The target was S-adenosylmethionine decarboxylase.

Target sequence: MPYGKELILDIHKCDTTTFNRKSLKKYFVKICKLIDMERAKLCWWDDHGVPEDEKQTFAHTKGTTAVQFILTSNITIHTLDILKNVYINIFSCKEFDEIAAEKFTKEWFKGEVVNSLTINRI

Starting minibinder sequence: NDLAQARELAFEKQFMAEFLKEFPDATPKQQDQMLDAILDTMQALDFEKNPDLKATGRIEGTVLVAERGGKTVRVEAIR

All structures were computed rather than measured, so every effect on binding is a prediction.

Trial 1 changed the binder's Gln43 to His, in helix 2, and the modelled interface improved. Both side chains rested against target Lys22. The flat imidazole ring may have fitted along the lysine better than the flexible glutamine did, although the contact partner was the same. His43 entered the working design.

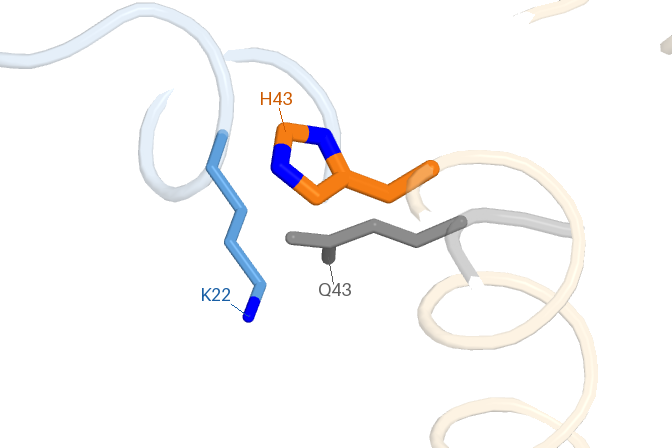
Gln43 to His beside target Lys22, with the old side chain in gray, the new one in orange and the target residue in blue. Here and below, any dashes link polar atoms that lie close in one sampled model; some don't hold up in repeat predictions, and the text doesn't count them.

Trial 2, Asp40 to Pro in binder helix 2, was predicted to impair binding severely. The aspartate had formed salt bridges with target Lys22 and Lys26, whereas the proline variant could not be placed reliably on the target. Proline lacks both the charge and a backbone NH, so it probably disturbed the helix as well as removing the pairing. Asp40 stayed.

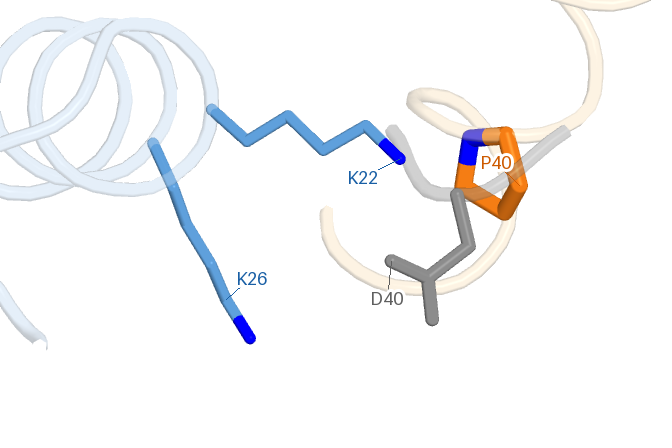
Asp40 to Pro, with target Lys22 and Lys26.

Trial 3 changed Asp25 to Asn in a binder loop and left predicted binding about the same. Neither residue made a lasting contact with the target. Binder Gln31 gained a hydrogen bond to target Lys33, without evident benefit, and the change was not kept.

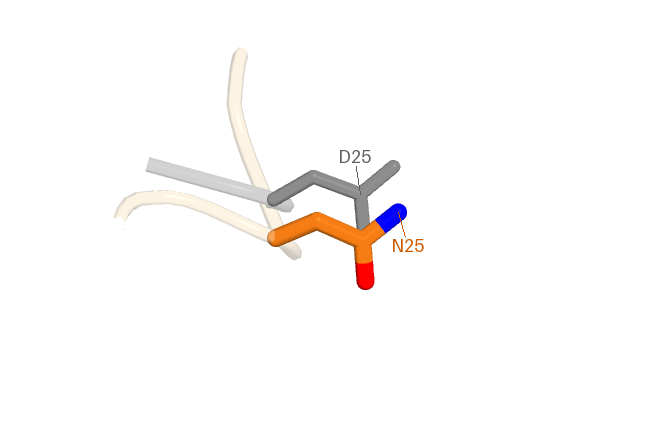
Asp25 to Asn, with no target residue close enough to draw.

In trial 4, Leu39 to Ala in binder helix 2, the modelled interface deteriorated. Leucine had lain against target Lys26 and Val29, but alanine reached only Lys26, suggesting that the hydrophobic contact with Val29 mattered. Elsewhere, binder Asp32 switched its salt bridge from target Lys30 to Lys33, and binder His43 lost target Lys22. New packing of binder Leu9 and Gln31 against target Ala40 and Lys33, respectively, did not compensate. Leu39 was retained.

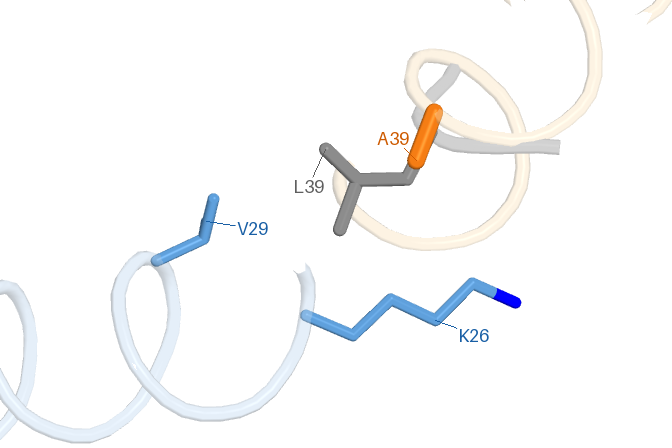
Leu39 to Ala, with target Lys26 and Val29.

Trial 5 changed Phe15 to Gln in binder helix 1 and was predicted to improve binding. Neither side chain engaged the target consistently, so the contacts did not explain the gain. Gln15 joined His43 in the working design.

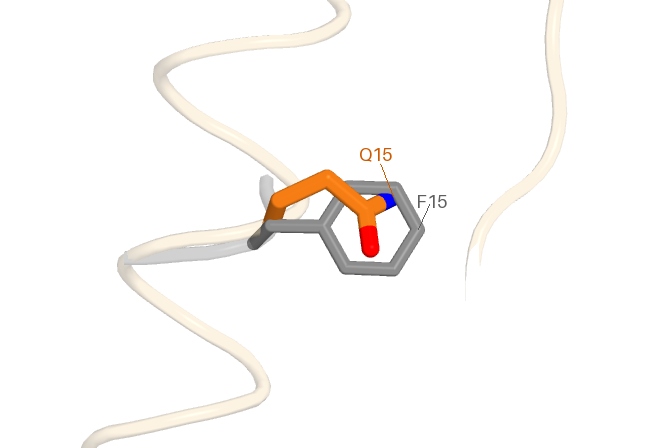
Phe15 to Gln, with no target residue near enough to show.

Trial 6, Val63 to Thr in binder strand 2, made little difference to the modelled interface. Threonine preserved valine's branched shape while adding a hydroxyl, and neither had a steady partner on the target. The working design kept Val63.

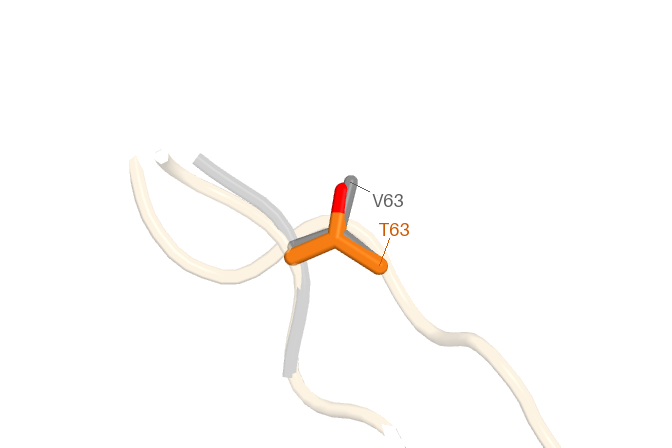
Val63 to Thr, with no target residue within drawing range.

Trial 7 repeated Asp25 to Asn, now with Gln15 present, and predicted binding was again essentially unchanged. This binder loop residue held no persistent target contact in either form, so its charge appeared to matter little. Asp25 remained.

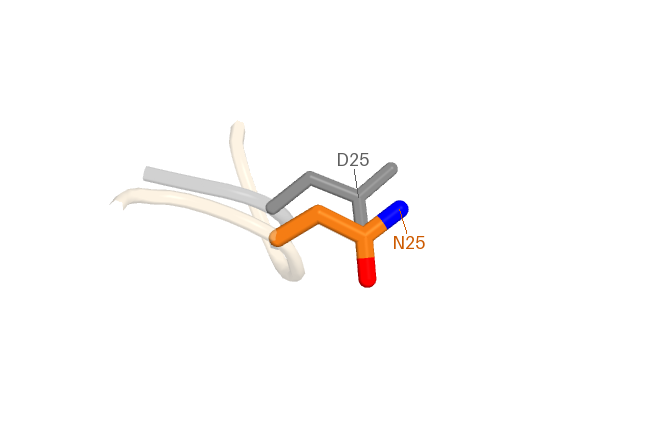
Asp25 to Asn, with no target residue close enough to appear.

Trial 8 changed Gln5 to Asp in binder helix 1, and the modelled interface deteriorated. Glutamine had hydrogen-bonded to the backbone of target Leu42 and packed against that residue. Aspartate only grazed target Lys41 and Leu42. Being shorter and unable to donate a side-chain hydrogen bond, it probably could not replace the amide, even with a lysine nearby. The change was discarded.

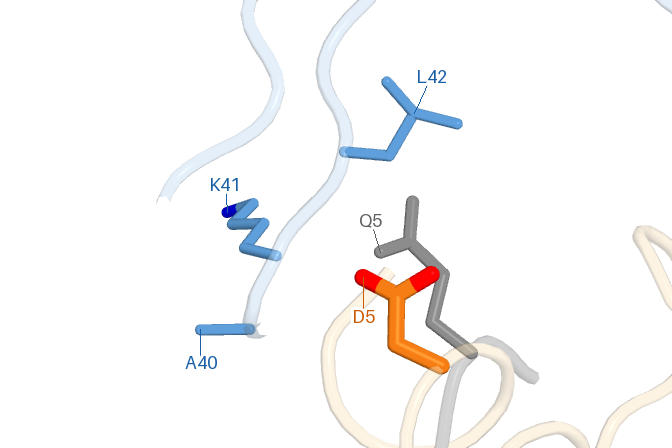
Gln5 to Asp, with target Ala40, Lys41 and Leu42.

Trial 9, Met42 to Ser in binder helix 2, improved the modelled interface. Both residues made only marginal contact with target Lys25. However, binder Glu12 gained a salt bridge to that lysine, while binder Gln5 lost its packing against target Leu42. The smaller serine may have left room for the lysine to pair with the glutamate. Ser42 was carried forward.

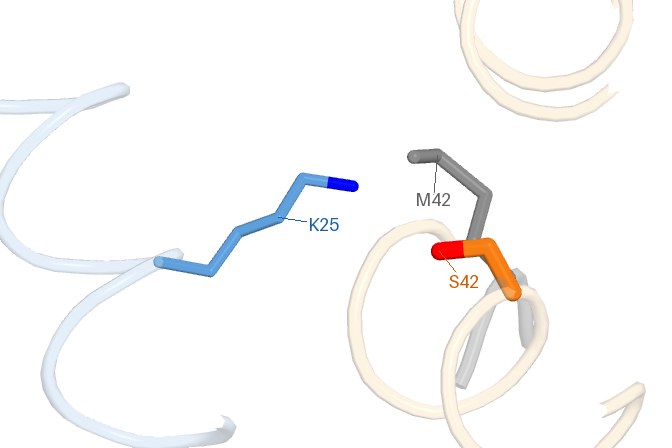
Met42 to Ser, with target Lys25.

Trial 10 changed Pro28 to Glu in binder helix 2 and was predicted to impair binding. Neither residue had a stable target contact. Binder Gln5 recovered its packing against target Leu42, but binder Asp36 lost a salt bridge to target Lys26. Replacing the rigid proline may have altered how the helix presented its side chains. Pro28 stayed.

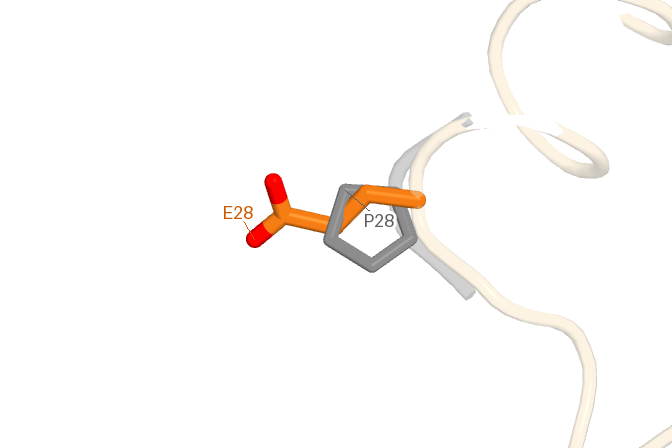
Pro28 to Glu, with no target residue near enough to draw.

In trial 11, Glu12 to Val in binder helix 1, the modelled interface deteriorated sharply. The salt bridge to target Lys25 disappeared, and valine found no lasting contact in its place. Binder Leu35 also lost its packing against target Lys30, and binder Asp36 its bridge to target Lys26. Removing this charge pair seemed to unsettle the neighbouring helix too. Glu12 was retained.

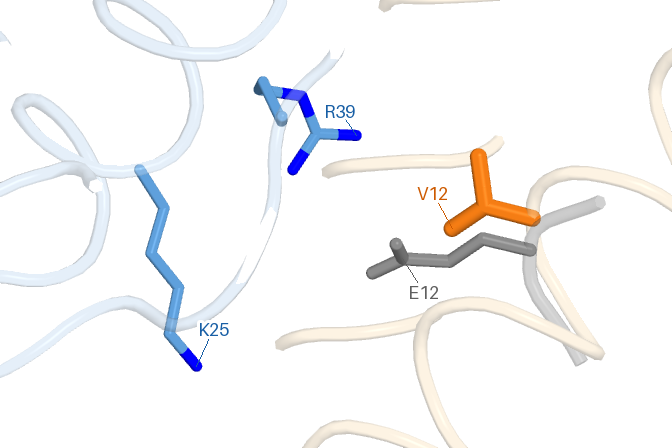
Glu12 to Val, with target Lys25 and Arg39.

Trial 12 changed Gln31 to Arg in binder helix 2, and predicted binding improved. Neither side chain held a steady contact with the target, although binder Gln5 regained its packing against target Leu42. That packing had also returned in trial 10 without a net gain, so it offered at most a partial explanation. Arg31 entered the working design.

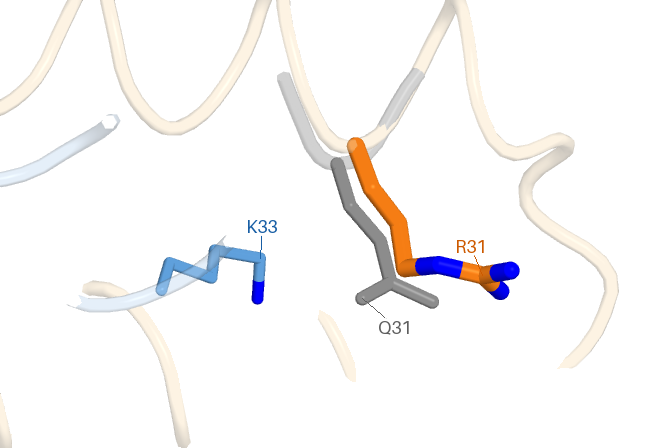
Gln31 to Arg, with target Lys33.

Trial 13 retried Gln5 to Asp in helix 1 of the updated binder and was predicted to impair binding greatly. The backbone hydrogen bond and packing at target Leu42 were both lost, and this time aspartate kept no consistent contact at all. The result reinforced the inference that this site needed glutamine's reach and amide. Gln5 stayed.

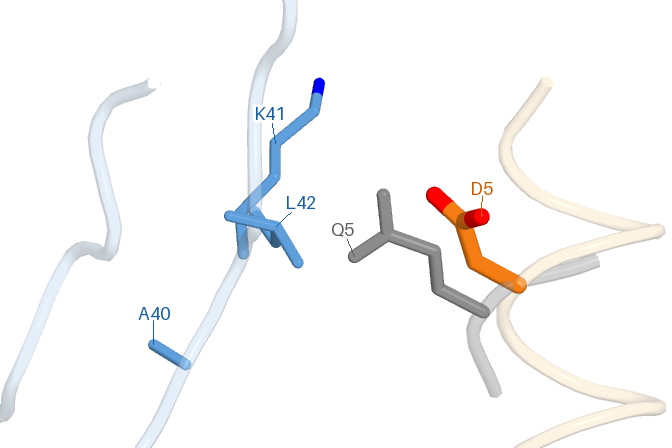
Gln5 to Asp, shown with target Ala40, Lys41 and Leu42.

Trial 14 returned to Val63 to Thr in binder strand 2, and the modelled interface held about level. As before, neither residue engaged the target steadily, and the change was not adopted.

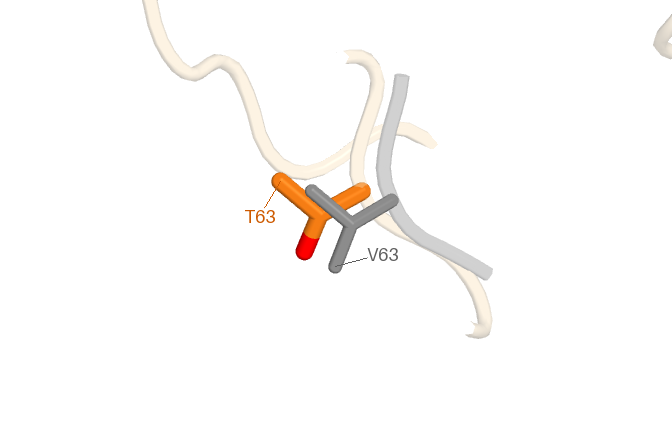
Val63 to Thr, with no target residue close enough to show.

Trial 15, Asp36 to Pro in binder helix 2, made the modelled interface deteriorate drastically. Aspartate had formed a salt bridge with target Lys30; with proline, no dependable arrangement of the complex emerged. As at binder position 40, lost charge and a distorted helix were both plausible causes and could not be separated. Asp36 was kept.

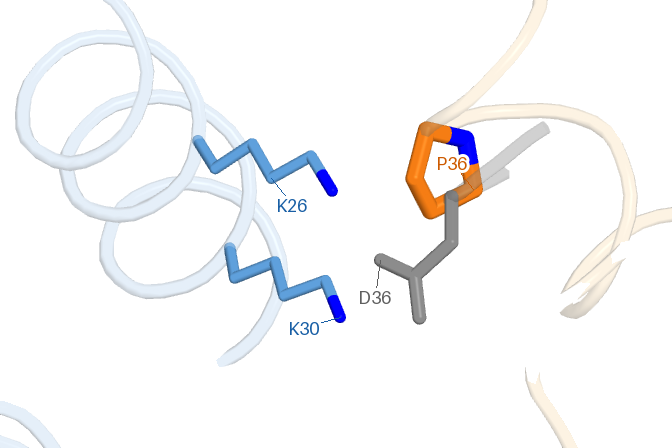
Asp36 to Pro, laid onto the earlier design's pose, with target Lys26 and Lys30.

Trial 16 changed Leu39 to Arg in binder helix 2 and was predicted to impair binding severely. Leucine had nestled against target Lys26 and Val29, while the arginine variant's position on the target was uncertain. A long, positive side chain probably fitted poorly against the valine and was repelled by the surrounding target lysines. Leu39 remained.

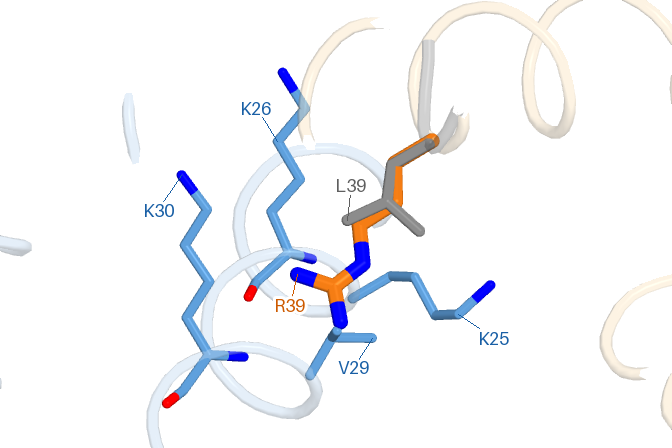
Leu39 to Arg, laid onto the earlier design's pose, with target Lys25, Lys26, Val29 and Lys30.

In trial 17, Leu35 to Ile in binder helix 2, the modelled interface deteriorated. Leucine had packed against target Val29 and Lys30, whereas isoleucine met target Lys33 instead. The two are alike in size and hydrophobicity, so shape was the likely cause: isoleucine branches closer to the backbone. The working design kept Leu35.

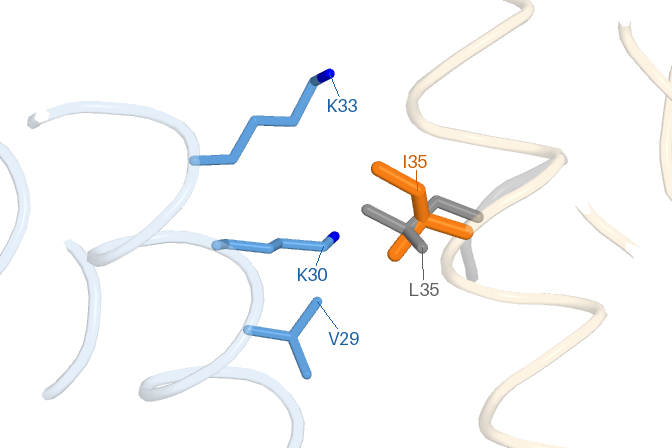
Leu35 to Ile, with target Val29, Lys30 and Lys33.

Trial 18 changed His43 to Gln, restoring the starting residue in binder helix 2, and was predicted to impair binding greatly. Glutamine still lay against target Lys22, and binder Glu12 even gained a salt bridge with target Arg39. The contacts did not account for so large a loss, but its direction agreed with trial 1. His43 stayed.

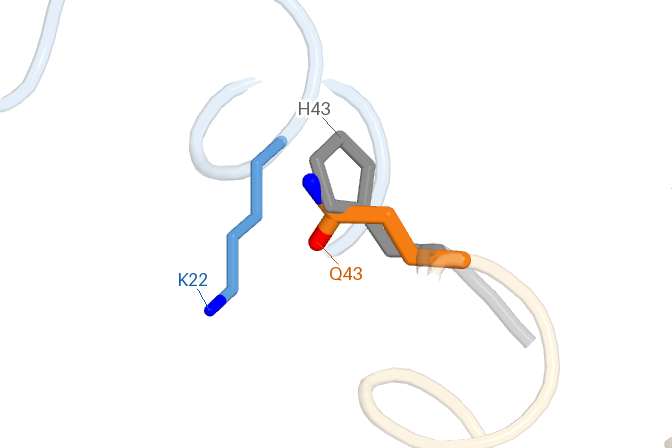
His43 to Gln, with target Lys22.

The best design overall combined Gln43 to His, Phe15 to Gln, Met42 to Ser and Gln31 to Arg. Its predicted binding was far better than that of the starting design, and its interface was modelled with confidence.

Final sequence: NDLAQARELAFEKQQMAEFLKEFPDATPKQRDQMLDAILDTSHALDFEKNPDLKATGRIEGTVLVAERGGKTVRVEAIR

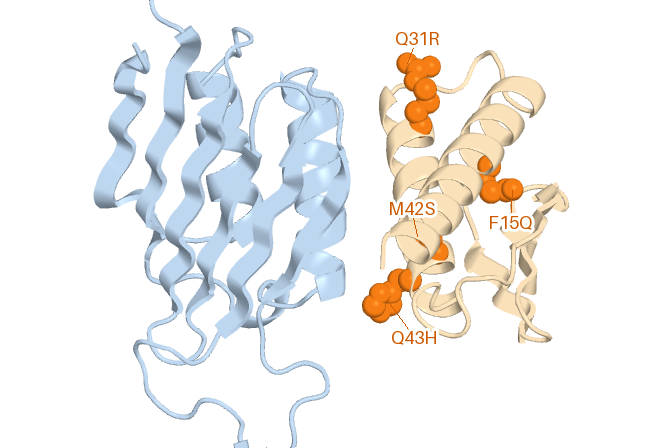
The whole final complex, with the target in pale blue, the binder in pale orange and the side chains that differ from the start as orange spheres.

The predictions favored a binder that met the target's lysine-rich helix with leucines flanked by acidic side chains. Binder Leu35 and Leu39 covered target Val29 and the adjoining Lys30 and Lys26. Around them, binder Glu8 and Glu12 paired with target Lys25, binder Asp32 and Asp36 with target Lys30, and binder Asp40 with target Lys22 and Lys26. Histidine was preferred over glutamine at binder position 43, against target Lys22. Along the target's strand, binder Asp2 paired with Lys41, and binder Gln5 reached the backbone of Leu42. The binder's Asp2, Glu8 and Asp32 were never varied, so their roles rested on contacts alone.

The models also favored Gln15, Arg31 and a small Ser42 in the binder, despite little or no direct contact, and were indifferent to the conservative changes at positions 25 and 63. They argued against proline at binder positions 36 and 40, a small or positive residue at 39, isoleucine at 35, valine in place of the acid at 12, and a short acid in place of the amide at 5.